# Nanobody variants against a Hyphomicrobiales cytoplasmic protein

Target, a cytoplasmic protein from Hyphomicrobiales (possibly one domain of it): MNRQELERAQSHSVHNRAELETSRRCGCFHCESVFTASAVLHWTDRSRVQGEWTALCPSCGIDSVIGDAAGFGMSPVFLREMKDRWFGSGRA

Starting nanobody, numbered sequentially along the chain: QVQLQESGGGLVQPGGSLRLSCAASGFTFSDYAMSWVRQAPGEGREWVSTIPYDEGVTYYADSVKGRFTIARDNVKNTLYLLMDSLKSDDTAVYYCARSAELGRLGDYWGQGTQVTVSS

The predicted pose of the binder on its target:
Amino acid sequence: MNRQELERAQSHSVHNRAELETSRRCGCFHCESVFTASAVLHWTDRSRVQGEWTALCPSCGIDSVIGDAAGFGMSPVFLREMKDRWFGSGRA
Amino acid sequence: QVQLQESGGGLVQPGGSLRLSCAASGFTFSDYAMSWVRQAPGEGREWVSTIPYDEGVTYYADSVKGRFTIARDNVKNTLYLLMDSLKSDDTAVYYCARSAELGRLGDYWGQGTQVTVSS
């Protein structure tokens, strides 16, 4: 993915409750887990309207969740490239 | 303006315990998940633990699971980290962070509190 695609993908990890709920697959680009929207138990940014709440990953609790309704497949390559860009190699 | 202030660090022996506190102001604390992150000298920041705004499930890095406990008091606007069975690898500056945006382990950070575990 080029820089613009990585940045566009990251913008779907915030205020994204409504989008995740229309997604078939969701992925975390911190721990690289893949799950369905029903696995998301907790949200942050709750001062916003409910559809604009931000998901926490059900495995690691980080606000780094993207749904495939954003136009990105939840492949291992996609999640690894996102992890490398936003968290750096080998470190959180 | 968002302010986060950590305290409770210090020097302890291996196997010892500490309780860290983080005083939060300038935002509605109960609307946000809160995290602890740590940074050892010469290392990148490492996520430690996250607690949602409510009575939900708490989250821990594998390196601290079973030894650390995250807690919050939404009346006092305070985040806590109870650290037990401390090891030398736990030596770091510990920061609290508000989890809100941009996949950066949080969008606001305190100044940190030093934890040193040495024999």

Every structure and every judgment about binding here came from computational prediction, not measurement.

## The binding loops near target Arg46, Gln10 and Gly61

Variant 1 put alanine in place of Ser30 (CDR1) and isoleucine in place of Leu102 (CDR3), and was expected to hurt relative to the starting nanobody, the first reference. Ser30 had made a backbone hydrogen bond to target Arg46, while Leu102 only grazed target Gln10. The variant could not be placed reliably on the target, and the old contacts did not explain why.

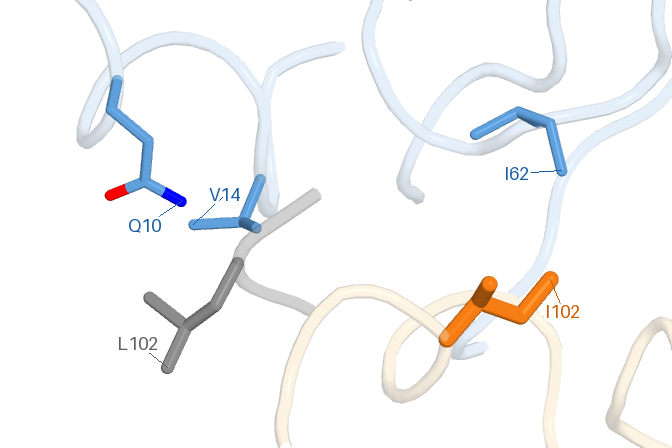
Isoleucine (orange) in place of Leu102 (gray), laid onto the reference pose near target Gln10, Val14 and Ile62 (blue). Each close-up shows one of several predicted models, with close polar atoms joined by dashes; the discussion ignores those that don't recur across predictions.

Variant 2 combined isoleucine in place of Ala33 (CDR1) with glutamine in place of Thr50 and isoleucine in place of Tyr59 (both CDR2). It was expected to hurt badly. Ala33 had made a backbone hydrogen bond to target Thr44 and touched target Leu56. Thr50 had rested on target Gly61, and Tyr59 had covered target Pro58 through Gly61 while hydrogen-bonding to target His42. No dependable complex emerged, so crowding and the loss of a flat ring remained possible causes only.

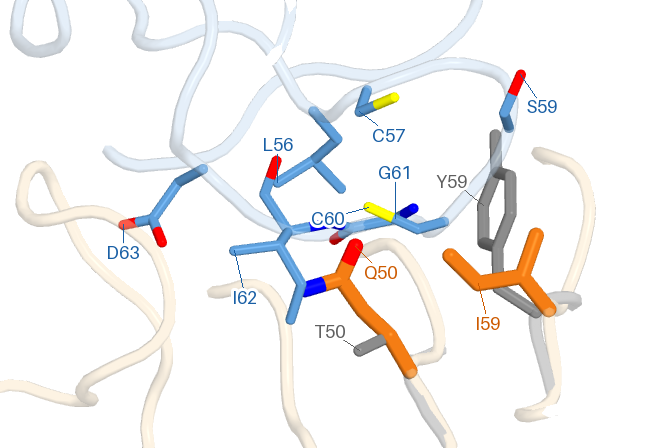
Isoleucine in place of Tyr59 and glutamine in place of Thr50, laid onto the reference pose near target Cys60 and Gly61.

In variant 3, glutamine in place of Thr50 and tyrosine in place of Leu102 were expected to hurt greatly. Both added bulk, beside target Gly61 and Gln10 respectively, and the binding position became uncertain. Glutamine may have been too long for the space threonine filled, but it was never tested alone.

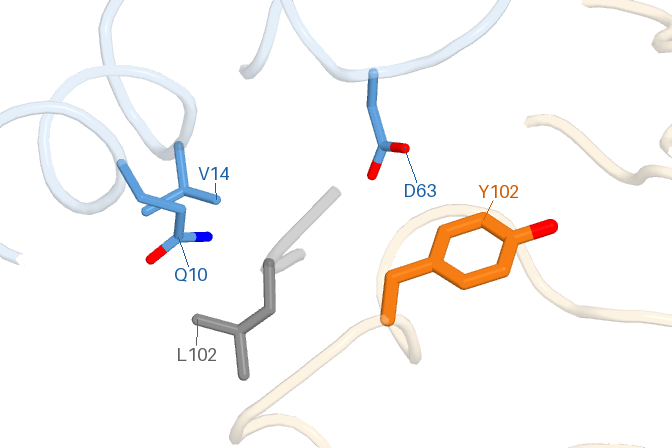
Tyrosine in place of Leu102, laid onto the reference pose near target Gln10, Val14 and Asp63.

Variant 4 carried leucine in place of Tyr59 and serine in place of Ala100 (CDR3), a pair expected to hurt severely. No trustworthy structure resulted. Serine could in principle have kept Ala100's backbone hydrogen bond to target Asp63, whereas leucine lacked both the ring and the hydroxyl of Tyr59, making it the likelier cause.

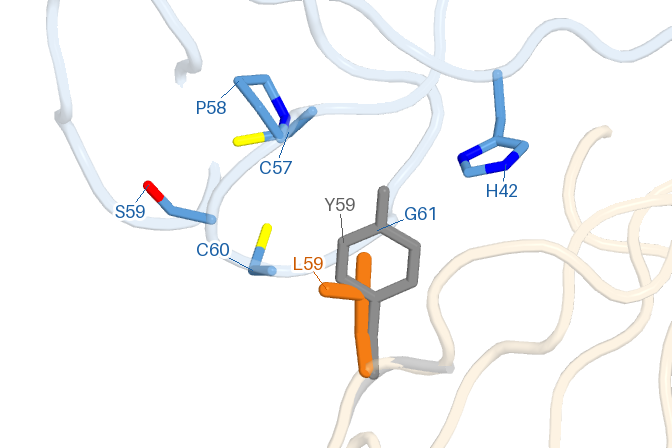
Leucine in place of Tyr59, laid onto the reference pose near target His42 and Pro58 through Gly61.

## CDR3 and its neighbors around target Thr44 and Asp63

Variant 5 introduced alanine in place of Pro52 (CDR2), with leucine in place of Ser99 and proline in place of Leu105 (both CDR3). Together they were expected to help. Ser99 had only brushed target Thr44 and Asp63, whereas Leu99 made a backbone hydrogen bond to the first and packed against the second. Ala52 gave up proline's contact with target His42, and position 105 had no lasting contact before or after. The bonds from Tyr59 to target His42 and from the Glu101 backbone to target Asp63 disappeared. Better filling at position 99 plausibly outweighed these losses, though its effect was not isolated. This became the reference.

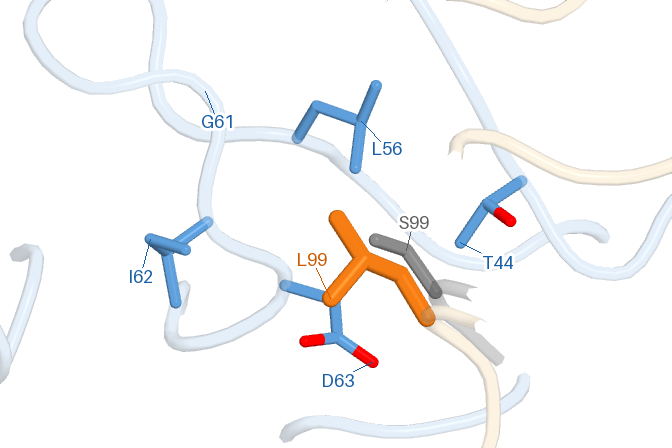
Leucine in place of Ser99, near target Thr44, Leu56 and Asp63.

With serine in place of Ala33 and glutamine in place of Leu99, variant 6 was expected to hurt substantially. Both original residues had made backbone hydrogen bonds to target Thr44, and the variant had no credible placement. Burying polar side chains there may have cost them their water without supplying new partners.

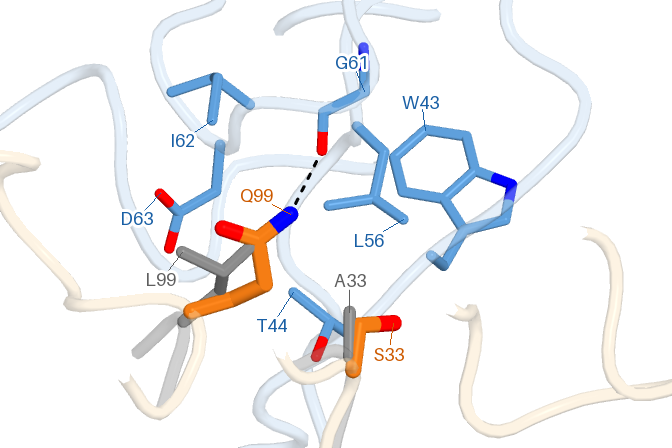
Glutamine in place of Leu99 and serine in place of Ala33, near target Thr44, Leu56 and Asp63.

Variant 7, with glutamine in place of Val57 (CDR2) and tyrosine in place of Leu99, was expected to hurt badly. Val57 had leaned on target His42, and Leu99 on target Asp63. The new contacts could not be established, but tyrosine may have overfilled leucine's space.

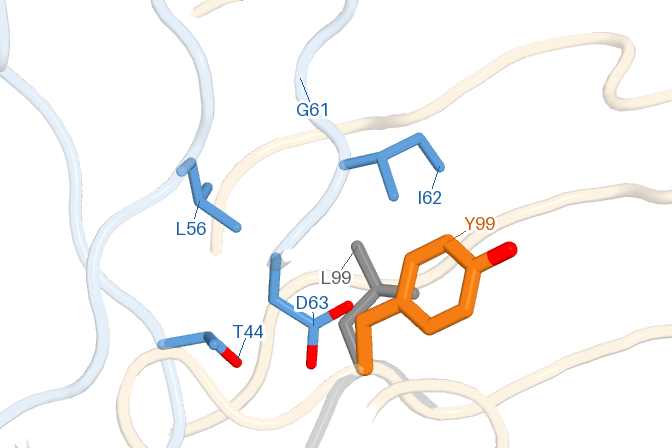
Tyrosine in place of Leu99, laid onto the reference pose near target Thr44, Leu56 and Asp63.

Lysine in place of Tyr32 (CDR1) and serine in place of Tyr59 made variant 8, which was expected to hurt greatly. In the reference, Tyr32 hydrogen-bonded to target Asp45 and Ser47, and Tyr59 lay over target Cys60 and Gly61. The complex became uncertain, perhaps because neither replacement offered a broad packing face.

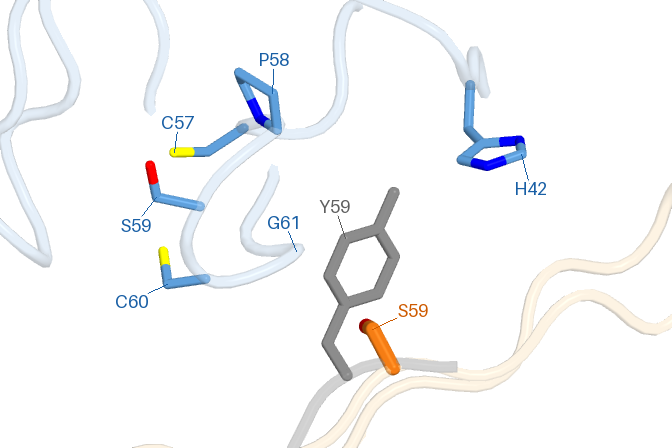
Serine in place of Tyr59, near target His42, Cys60 and Gly61.

Variant 9 put glycine in place of Leu99 and isoleucine in place of Leu102, and was expected to hurt severely. Leu102 had by then acquired a backbone hydrogen bond to target Gln10 and packing against target Phe29 and Phe87. Glycine removed the side chain beside target Asp63, and isoleucine's branching near the backbone may have strained the loop. No reliable structure was available to check either explanation.

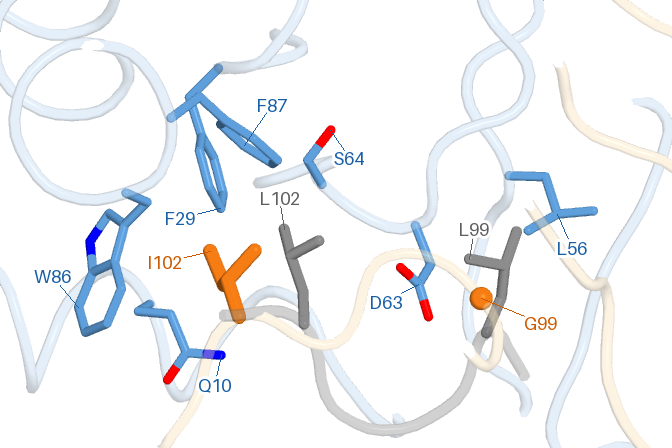
Isoleucine in place of Leu102 and glycine in place of Leu99, near target Gln10, Phe29, Asp63 and Phe87.

## The surfaces around target Phe87 and Trp43

Variant 10 put glycine in place of Leu102 and leucine in place of Pro105, and was expected to help. Gly102 lost leucine's packing but made backbone hydrogen bonds to target Gln10 and Asp63, and binder Glu101 gained one to target Gln10. The restored Leu105 reached target Ile62 and Phe87, which proline had not. A more flexible loop may have settled closer while leucine covered the hydrophobic patch. Both substitutions passed into the new reference.

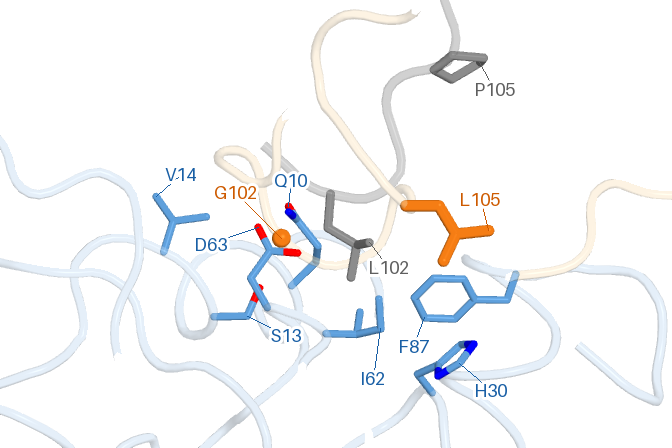
Glycine in place of Leu102 and leucine in place of Pro105, near target Gln10, Ile62, Asp63 and Phe87.

In variant 11, tryptophan in place of Tyr53 (CDR2) and tryptophan in place of Arg104 (CDR3) were expected to help. Binder Trp53 kept tyrosine's contacts with target Trp43 and Arg46 and extended to the target's Thr44 and its own Trp53. Arg104 had skimmed target Gln10, Trp86 and Phe87, whereas Trp104 packed against target Ile62 and Phe87. Among other shifts, binder Thr50 gained a hydrogen bond to the target Gly61 backbone, and Tyr32 lost its bond to target Asp45. The larger rings probably buried more surface. This became the reference.

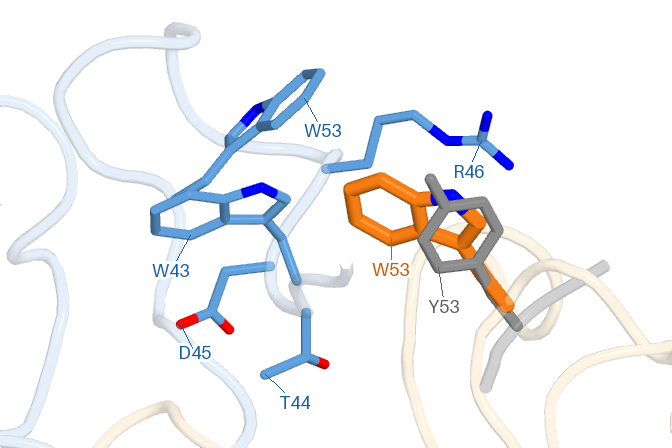
Tryptophan in place of Tyr53, near target Trp43, Thr44, Arg46 and Trp53.

Variant 12 combined methionine in place of Ala33, tyrosine in place of Val57 and tyrosine in place of Leu99. The set was expected to hurt badly. It enlarged side chains already touching target Leu56, His42 and Asp63 respectively, which suggested crowding, although no convincing complex was obtained.

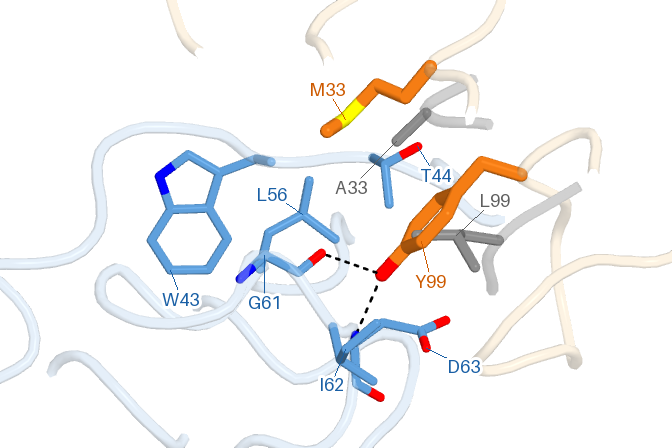
Tyrosine in place of Leu99 and methionine in place of Ala33, near target Thr44, Leu56 and Asp63.

Glycine in place of Ala100 and arginine in place of Trp104, in variant 13, were expected to make little difference. Gly100 kept the backbone hydrogen bond to target Asp63 but lost packing against target Thr44 and Thr54. Arg104 lay against target Trp86 instead of Ile62 and Phe87. New hydrogen bonds from binder Tyr32 and Glu101 may have compensated, though others were lost. The result hinted that Trp104 was not essential to the gain in variant 11. The reference stood.

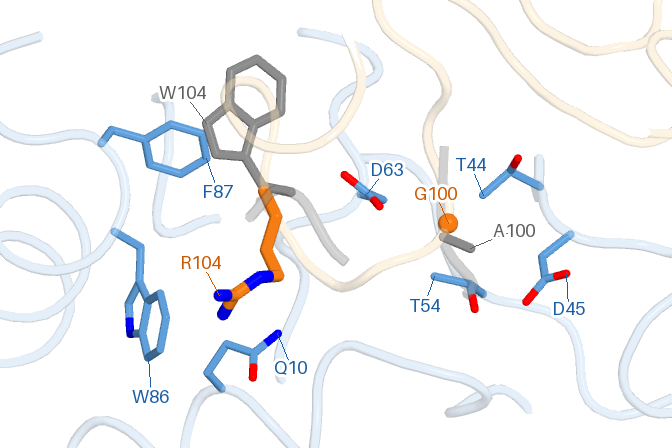
Glycine in place of Ala100 and arginine in place of Trp104, near target Thr54, Asp63, Trp86 and Phe87.

## CDR1 and its neighbors along target Thr44 to Ser47

Variant 14 carried glutamate in place of Ser30 and arginine in place of binder Trp53, and was expected to hurt greatly. Both original residues had contacted target Arg46, and the variant's placement was unresolved. Arginine may have sacrificed the ring's packing while bringing like charges together, but glutamate's share was unknown.

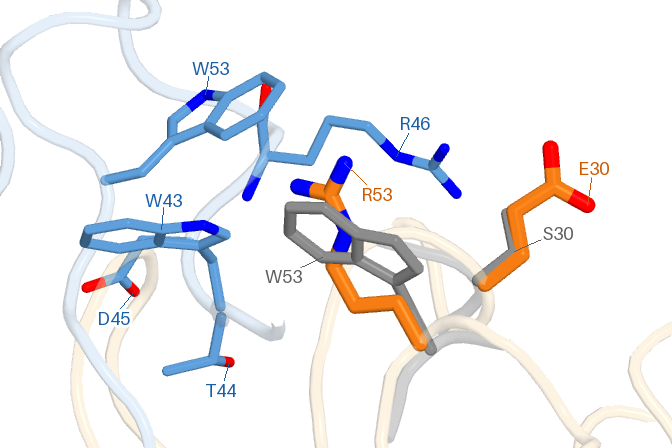
Arginine in place of binder Trp53 and glutamate in place of Ser30, laid onto the reference pose near target Trp43, Arg46 and Trp53.

For variant 15, methionine in place of Tyr32 and tyrosine in place of Val57 were expected to be roughly neutral. Met32 still touched target Asp45, though no longer Ser47, and Tyr57 kept the contact with target His42. This tolerance pointed toward position 33 or 99 as the trouble in variant 12. Neither substitution was kept.

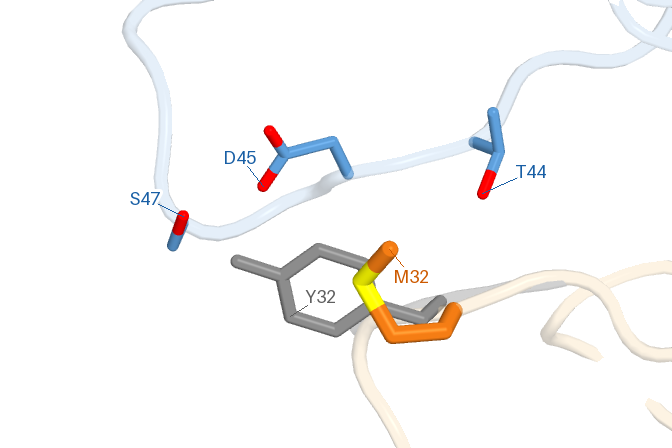
Methionine in place of Tyr32, near target Thr44, Asp45 and Ser47.

Variant 16 had threonine in place of Ser35 (CDR1) and phenylalanine in place of Leu99, and was expected to hurt severely. Thr35 lost serine's faint contact with target Ile62. Phe99 kept the backbone hydrogen bond to target Thr44 and the contact with Asp63, but traded packing on target Thr44 for Ile62. Binder Thr50 and Glu101 lost hydrogen bonds to target Gly61 and Asp45 respectively, and Ala100 left target Thr54, while Tyr32 regained its bond to target Asp45. The ring may have displaced its neighbors, although a role for Thr35 could not be excluded.

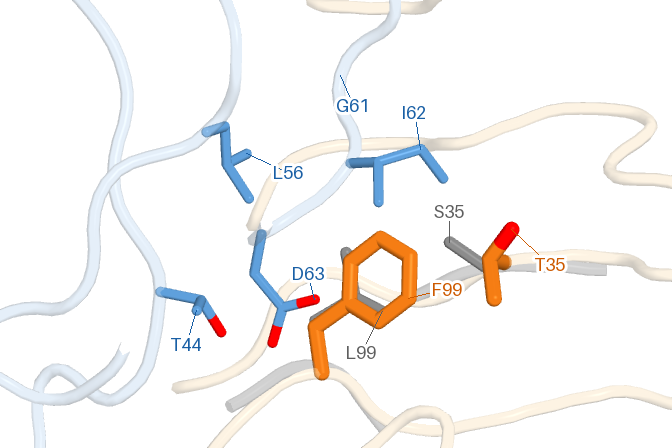
Phenylalanine in place of Leu99 and threonine in place of Ser35, near target Thr44, Ile62 and Asp63.

## The whole interface

Variant 11 was the best overall and was predicted to bind far better than the start. It carried Ala52, Trp53, Leu99, Gly102 and Trp104, with position 105 back at leucine.

Its sequence: QVQLQESGGGLVQPGGSLRLSCAASGFTFSDYAMSWVRQAPGEGREWVSTIAWDEGVTYYADSVKGRFTIARDNVKNTLYLLMDSLKSDDTAVYYCARLAEGGWLGDYWGQGTQVTVSS

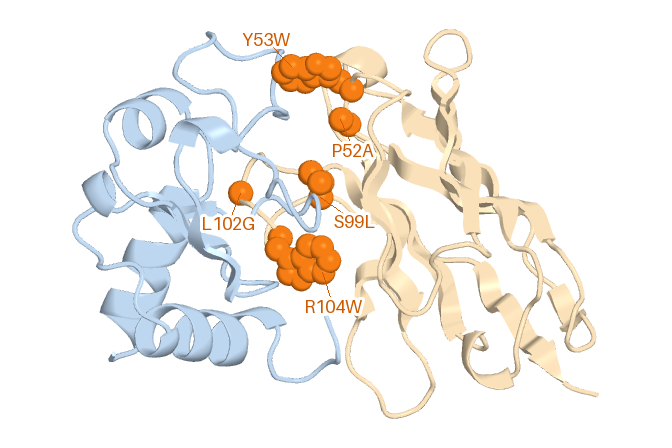
The final complex, with the target pale blue, the binder pale orange and side chains that differ from the start as orange spheres.

The predictions favored a binder that held target Thr44 to Arg46 through backbone hydrogen bonds from Ser30, Asp31, Ala33 and Leu99, and target Asp63 through one from Ala100. Binder Asp31 and Glu43 formed salt bridges with target Arg46 and Arg91 respectively, and framework Trp47 covered target His30, Cys60 and Ile62, but these binder positions were never varied.

Because substitutions always came in groups, side-chain preferences remained inferences. On the binder, the predictions favored a broad aromatic ring at 53, tyrosine at 59, leucine at 99, small residues at 33 and 50, and glycine at 102 paired with leucine at 105. Positions 32, 57, 100 and 104 tolerated some change. The predictions disfavored variants that put an aromatic ring, glutamine or glycine at 99, enlarged 33 or 50, or removed the ring at 53 or 59.